# Fitting an antibody to a bacterial plasmid stabilization protein

The helical face of this plasmid stabilization system protein mixes exposed hydrophobic side chains with charged ones. A binder must cover the greasy surface without leaving neighbouring charges buried and unpaired. All structures and effects described here came from computer prediction, not experiment.

Target: MPAVVRPTSAACADLLAAHDWYEHQSPGLGKDFVRMADAAFAGITRQPLLFPPVHRGLRRVLLRRFPYAVYYRVDDDAIRVIAVLHTAMDLGRLGER

Starting antibody Fv: VH: QVQLVQSGAEVKKPGSSVKVSCKASGGTLSNYLVSWVRQAPGQGLEWMGWIIPSDGTTNYAQKFQGRVIITADESSNTAYMELNSLKSEDTAVYYCAKPKIRQSGSEISIYYGDSNIWGQGTMVTVSS VL: DIVLTQTPLSLPVSLGDQASISCRSSQSLGPFQALLSQHWYLQKPGQSPKLLIYKTMMRFSGVPDRFSGSGSGTDFTLKISRVEAEDLGVYFCSQETDDYRITFGAGTKLELK

Backbone model:
């Protein structure tokens, strides 16, 4: 059965905040960040179990070029993207999601 | 509060050129992209191109490539759009627009891809 | 370049009605790029366009909560839960590429029956 990848509202907010921050540093840099996030999203869709669990059943993929990670769960009928966070962030923030 | 004030209405003959100015007041022009958009009477919005005023980088809609020249002068805080070889189909209101960047403490709010500050518009009429 | 197809082109309503406007993109961007590149504007007669919804779903400052945006992929929707007189005018969707080439939809005129 093909898996459907769905970001949560919190993950969308993470993405917006990072995009705006990078775009403020240089025009187009926010778009570059989003391009790397979309590439990670595509990789998760192709091989959802490739990346090992890291915290409470969540899996993680690192973005190319940017110090951010995509956190996701694999459910029976969907892949849920829970967060897009800087790699230095406290993993405790994931428990609030 | 930043405002964009455009030059006045113009009446032009076919084959001539027009240059519309867009001056920022109450703030700076040069933080980010300045876009030009036109609207023919009773019709929709049509993007023409943008400029980054600080370095002069431009990007033009394919329809206007070769006829439009967008420039900016940071010292006068003004952007310009010149449209050459005018035709009756170029009769329109021409707008400049830019995003507003809002920073509150360490948080930055930027309205990218959108234009939330618009000039008042400049009517250009092309008739024989 | 992106082509945006906006439907309906005319939307007659009574005050208090719910209104819904559709915008469909010809270009399938990456899912996050699509989300961050789509916007809605309202233009009232004799005025410049005004930003209403940006990044698919974010209300611009001062926009009432009766306005909501949604969408994903190539399909985007603007909804007004209860139309008021000040909401009448022409609504435009827009979308840009990652090098900020902008396309507008043809517009939807929200008008009284």
């Amino acid at each position: 059965m093909p898996a459907v990848v769905r970001p949560t509202s919190a993950a969308c907010a993470d993405l917006l905040a990072a995009h705006d921050w990078y775009e403020h540093q240089s025009p187009g840099l926010g778009k570059d960040f989003v391009r790397m996030a979309d590439a990670a999203f595509a990789g998760i869709t192709r091989q959802p179990l490739l990346f090992p669990p890291v915290h409470r059943g969540l899996r993680r993929v690192l973005l190319r070029r940017f110090p951010y990670a995509v956190y996701y769960r694999v459910d029976d009928d969907a892949i849920r993207v829970i967060a897009v966070l800087h790699t230095a962030m406290d993993l405790g923030r994931l428990g609030e999601r | 509060q930043v405002q964009l004030v455009q030059s006045g209405a113009e009446v032009k003959k076919p084959g001539s050129s027009v240059k519309v100015s867009c001056k920022a007041s109450g703030g700076t022009l040069s933080n980010y992209l300045v876009s030009w958009v036109r609207q023919a009477p009773g019709q929709g919005l049509e993007w023409m191109g943008w400029i980054i005023p600080s370095d002069g980088t431009t990007n033009y809609a394919q329809k206007f490539q070769g006829r439009v020249i967008i420039t900016a002068d940071e010292s006068s805080n003004t952007a310009y759009m010149e449209l050459n070889s005018l035709k009756s189909e170029d009769t329109a209101v021409y707008y400049c627009a830019k995003p507003k960047i809002r920073q509150s403490g360490s948080e930055i709010s930027i309205y990218y891809g959108d234009s939330n500050i618009w000039g008042q518009g400049t009517m250009v009429t092309v008739s024989s | 370049d992106i082509v945006l197809t906006q439907t309906p082109l005319s939307l007659p309503v009574s005050l208090g009605d719910q209104a819904s406007i559709s915008c469909r993109s010809s270009q399938s961007l990456g899912p996050f790029q699509a989300l961050l590149s789509q916007h809605w504007y309202l233009q009232k007669p004799g005025q410049s366009p005004k930003l209403l919804i940006y990044k698919t779903m974010m209300r611009f400052s001062g926009v009432p909560d009766r306005f909501s945006g949604s969408g994903s992929g190539t399909d985007f929707t603007l909804k007004i839960s209860r139309v008021e007189a000040e909401d009448l005018g022409v609504y435009f969707c827009s979308q840009e590429t990652d090098d900020y080439r902008i396309t507008f939809g043809a517009g939807t005129k929200l008008e009284l029956k």

Numbering is sequential along each chain. Binder residues are marked VH or VL, and unmarked residues belong to the target. Each variant was built on, and compared with, the best design so far, called the incumbent.

## CDR-L1 and the acidic side chains

Predicted binding deteriorated sharply after VH Y32R and VL F32N. The arginine traded the tyrosine's E23 hydrogen bond and packing on E23 and P27 for bonds to H24. The asparagine added a hydrogen bond to D38 but lost P7, and probably covered the hydrophobic patch at L15 and F41 less well than phenylalanine.

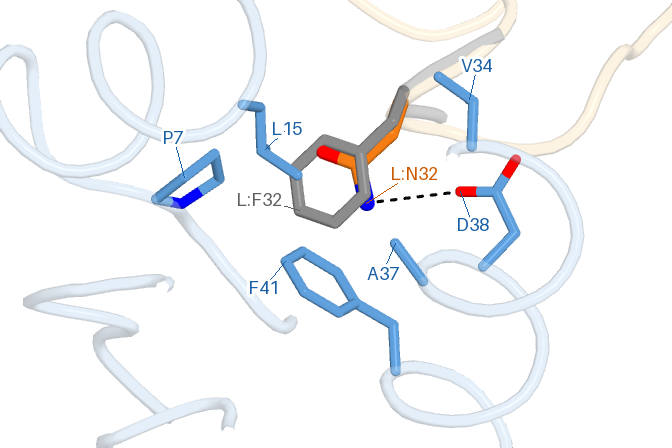
VL F32N beside P7, L15, D38 and F41, with the old side chain gray, the new one orange and target residues blue. Here and below, any dashes link polar atoms that lie close in one sampled model; the discussion ignores those that don't recur across predictions.

With VH Y32P, VL P31N and VL D98G, binding was expected to be poorer. VH P32 made no stable contact, and VL G98 forfeited a salt bridge to R35. VL N31 reached F41 and bonded to D38 through its backbone, but the binder shifted, pulling VL F32 off P7 and F41.

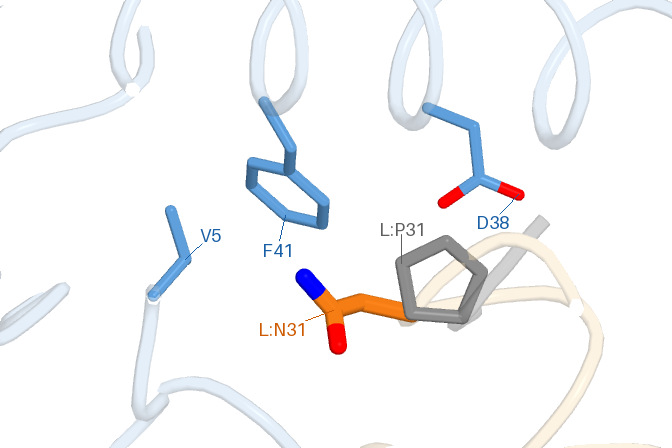
VL P31N with V5, D38 and F41.

Making VL G30A and VL P31S lowered predicted binding. The alanine gained packing against D38, while the serine largely gave up the proline's. Losing proline's rigidity may also have loosened CDR-L1.

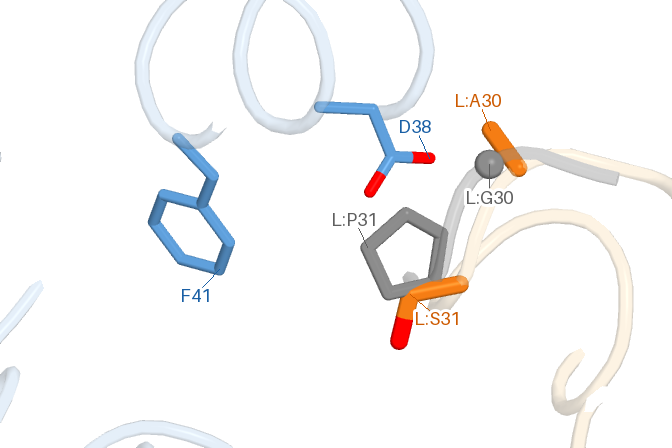
VL G30A and VL P31S with D38 and F41.

Modelled binding fell steeply after VH Y32L, VL K55E and VL Y100F. No reliable pose emerged. Both tyrosines had hydrogen-bonded to E23, which neither replacement side chain could do, and VL K55E put an acid where lysine had paired with D20.

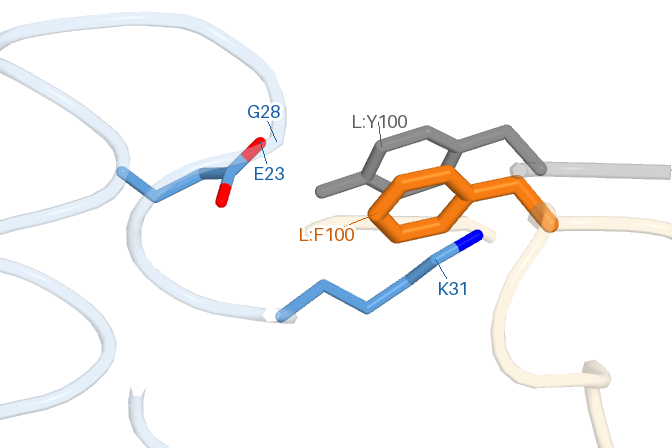
VL Y100F with E23, G28 and K31.

## CDR-H3 and the P27 loop

With VH Q103R and VH E107Y, binding was predicted to be better, and this variant became the incumbent. Neither original residue had held a contact. The tyrosine lay against G28, where the lack of a side chain plausibly left room for a ring, while the arginine only grazed P27. The binder also moved: VH Y32 let go, VH R102 bonded to the E23 backbone, and both VH R102 and VH S104 met P27.

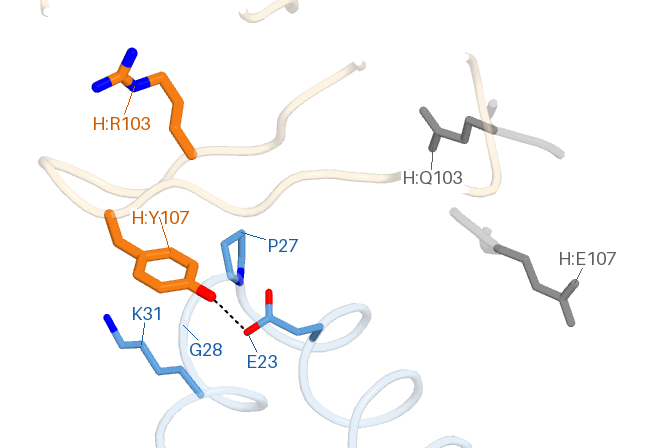
VH E107Y and VH Q103R with E23, P27, G28 and K31, the old binder overlaid on the new pose.

## The light chain along L15 and L16

Introducing VL G30N, VL F32Y and VL L35W sent predicted binding far down. The model could not place this variant with confidence. VL F32 had lain among L15, F33, V34 and A37, and VL L35 against C12, L15 and L16, so an added hydroxyl and a bulky indole may have fitted badly.

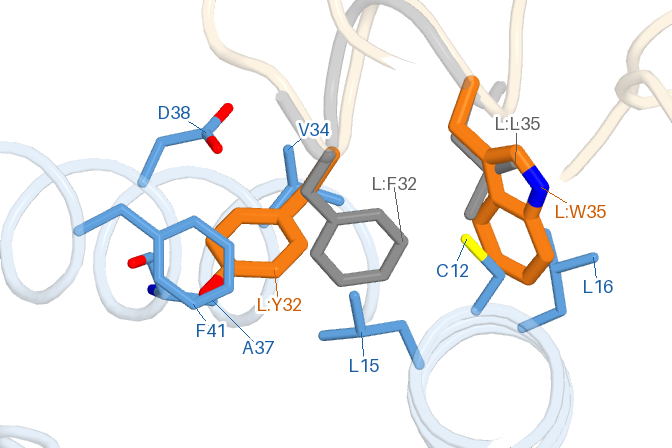
VL F32Y and VL L35W overlaid on the earlier pose, with C12, L15, L16 and F41.

Computed binding deteriorated greatly after VH R102S, VL F32H and VL M57V. Again the pose was uncertain. Serine lacked the arginine's reach toward E23 and P27, histidine brought polarity to a greasy patch, and valine shortened a side chain that had covered C12 and L16. Any of these could have contributed.

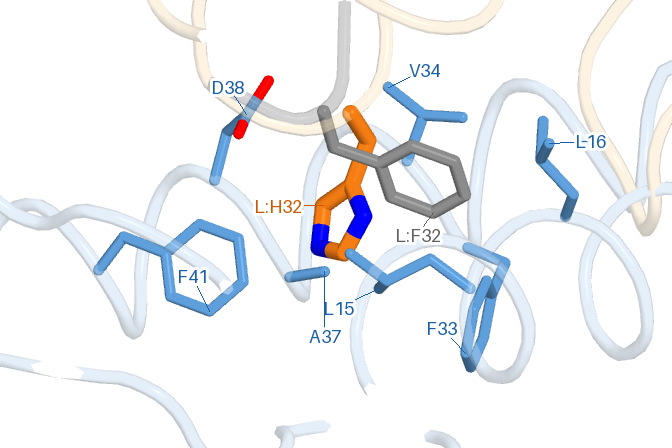
VL F32H overlaid on the earlier pose, with L15, F33, V34 and F41.

With VH Y111I, VH G113K and VL M58K, stronger binding was expected, and all three were carried forward. VL K58 kept the methionine's packing on L16 and added a salt bridge to D20, as suits a hydrocarbon chain with a charged tip. Neither new VH residue held a contact, making the bridge a plausible, though unisolated, explanation.

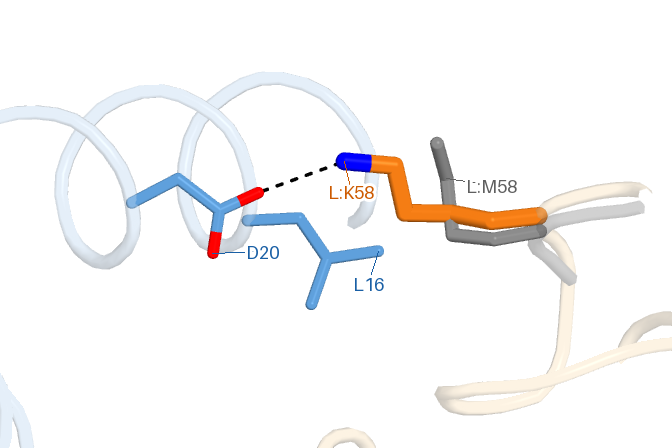
VL M58K with L16 and D20.

## The P27 loop and the central helix

Making VH S104K, VH Y107W and VL L35F cut predicted binding sharply. The lysine gained a hydrogen bond to S26, but the tryptophan reached toward R35 and lost the tyrosine's contacts with P27 and E23, including a hydrogen bond. VL F35 kept C12 without L15 or L16, and the bridge from VL K58 to D20 disappeared.

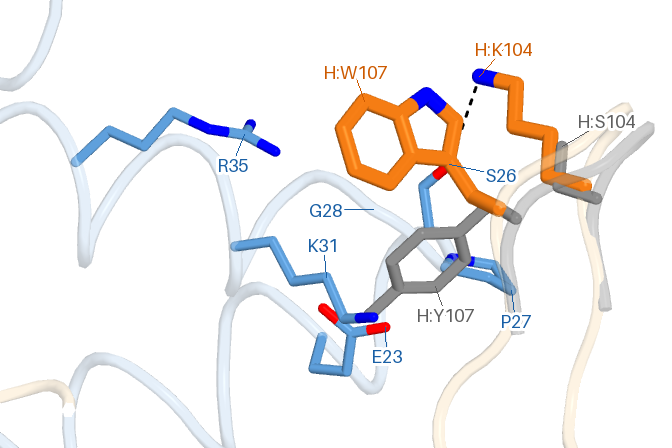
VH Y107W and VH S104K with E23, S26, P27, K31 and R35.

Modelled binding dropped markedly after VH S104G and VL L35F. Glycine scarcely reached P27, and nearby VH Y107 lost both E23 and P27. Phenylalanine again missed L15 and L16, suggesting that its flat ring fitted less well than branched leucine.

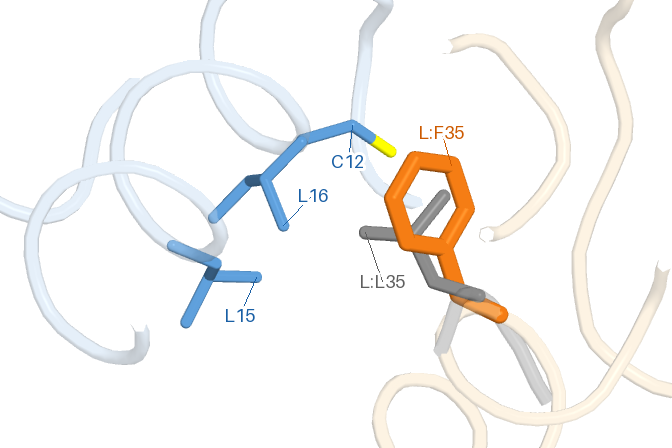
VL L35F with C12, L15 and L16.

With VH S104L and VL L36K, binding was expected to be far poorer. No dependable pose was found. VL L36 had nestled against L16, H19 and V34, where burying a charge would probably be costly, although the larger side chain beside P27 could also have mattered.

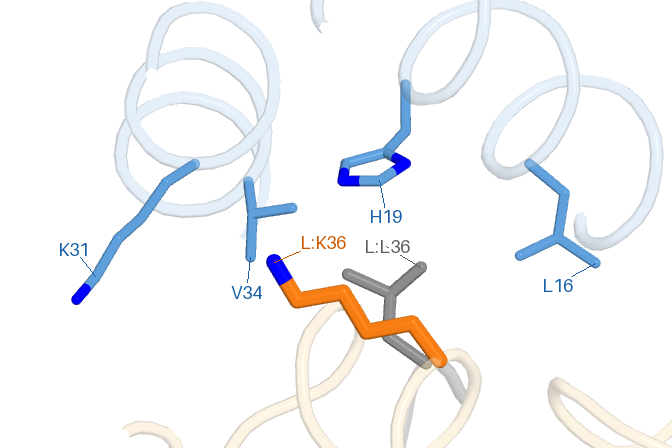
VL L36K overlaid on the earlier pose, with L16, H19, K31 and V34.

Introducing VH S104I and VH S109G reduced predicted binding. Isoleucine still packed on P27, but glycine removed the serine's hydrogen bond to E23. That loss, or a floppier loop, may explain the decline.

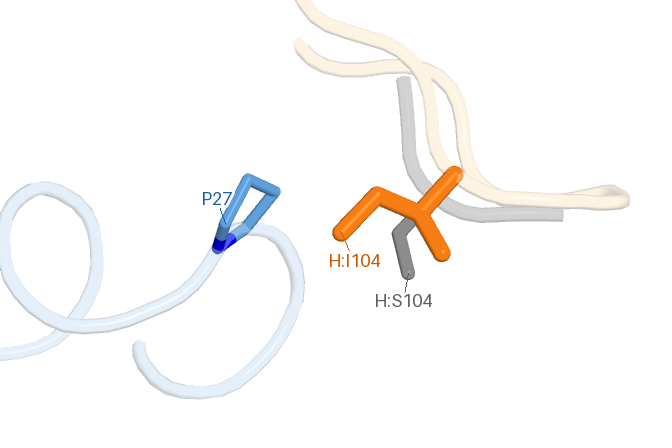
VH S104I with P27.

## The edges at D38 and E23

Predicted binding improved after VH P99Q and VL Q33R, giving a new incumbent. VH position 99 stayed out of contact, and the arginine simply kept the backbone hydrogen bond to D38, so their own contacts did not explain the gain. CDR-L1 did resettle: VL P31 moved from V5 to D38, and VL F32 left H19 and F33 for P7 and F41.

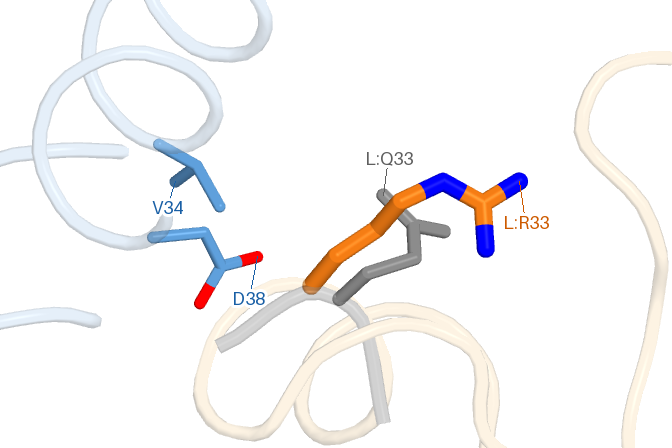
VL Q33R with V34 and D38.

With VH Y107I and VL L35S, much weaker binding was predicted. Isoleucine lost the E23 hydrogen bond and the K31 packing, only brushing P27 and G28, while serine lost C12. New hydrogen bonds to K31 from elsewhere apparently did not compensate.

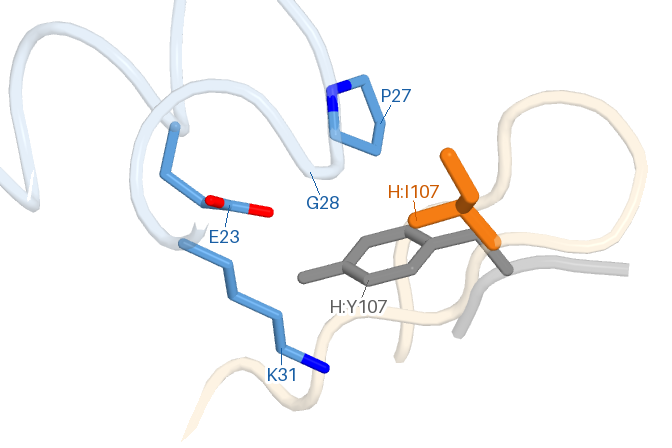
VH Y107I with E23, P27, G28 and K31.

Making VH Y107E, VL R33E and VL K58L brought predicted binding down. VH E107 kept P27 and G28 but lost E23 and K31. VL E33 retained its backbone bond while setting a like charge near D38, and VL L58 covered L16 without pairing with D20. All three made the binder more negative against an acidic surface, a likely penalty.

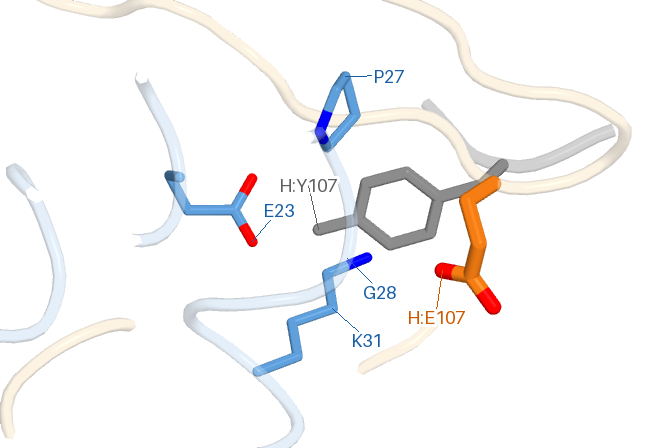
VH Y107E with E23, P27, G28 and K31.

## What the target asks of a binder

The best design carried VH P99Q, Q103R, E107Y, Y111I and G113K, with VL Q33R and M58K. Its interface was confidently modelled, and its predicted binding far exceeded that of the starting antibody.

Best design: VH: QVQLVQSGAEVKKPGSSVKVSCKASGGTLSNYLVSWVRQAPGQGLEWMGWIIPSDGTTNYAQKFQGRVIITADESSNTAYMELNSLKSEDTAVYYCAKQKIRRSGSYISIIYKDSNIWGQGTMVTVSS VL: DIVLTQTPLSLPVSLGDQASISCRSSQSLGPFRALLSQHWYLQKPGQSPKLLIYKTMKRFSGVPDRFSGSGSGTDFTLKISRVEAEDLGVYFCSQETDDYRITFGAGTKLELK

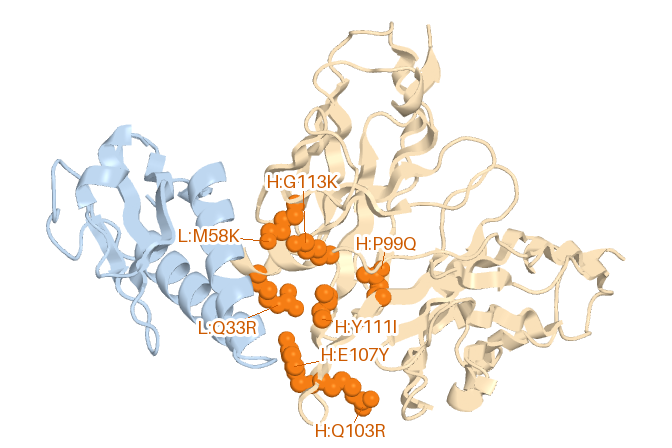
The whole final complex, target pale blue and binder pale orange, with side chains that differ from the start as orange spheres.

Mutations always came in groups, so preferences at single positions remain inferences. The predictions favored hydrophobic cover from VL F32 over P7, L15 and F41, supported by VL P31, with VL L35, VL L36 and VL M57 spanning C12, L16 and V34. They favored lysines at VL 55 and 58, lying across L16 to reach D20, and arginine at VL 33 near D38. Around E23 and P27, they favored hydrogen-bond donors that also pack, VH R102 and VH Y107, alongside serines at VH 104 and 109.

They disfavored variants that made VL 32 or 36 more polar, swapped leucine at VL 35 for an aromatic residue or serine, removed the incumbent's donors to E23, or put acids near D20 and D38.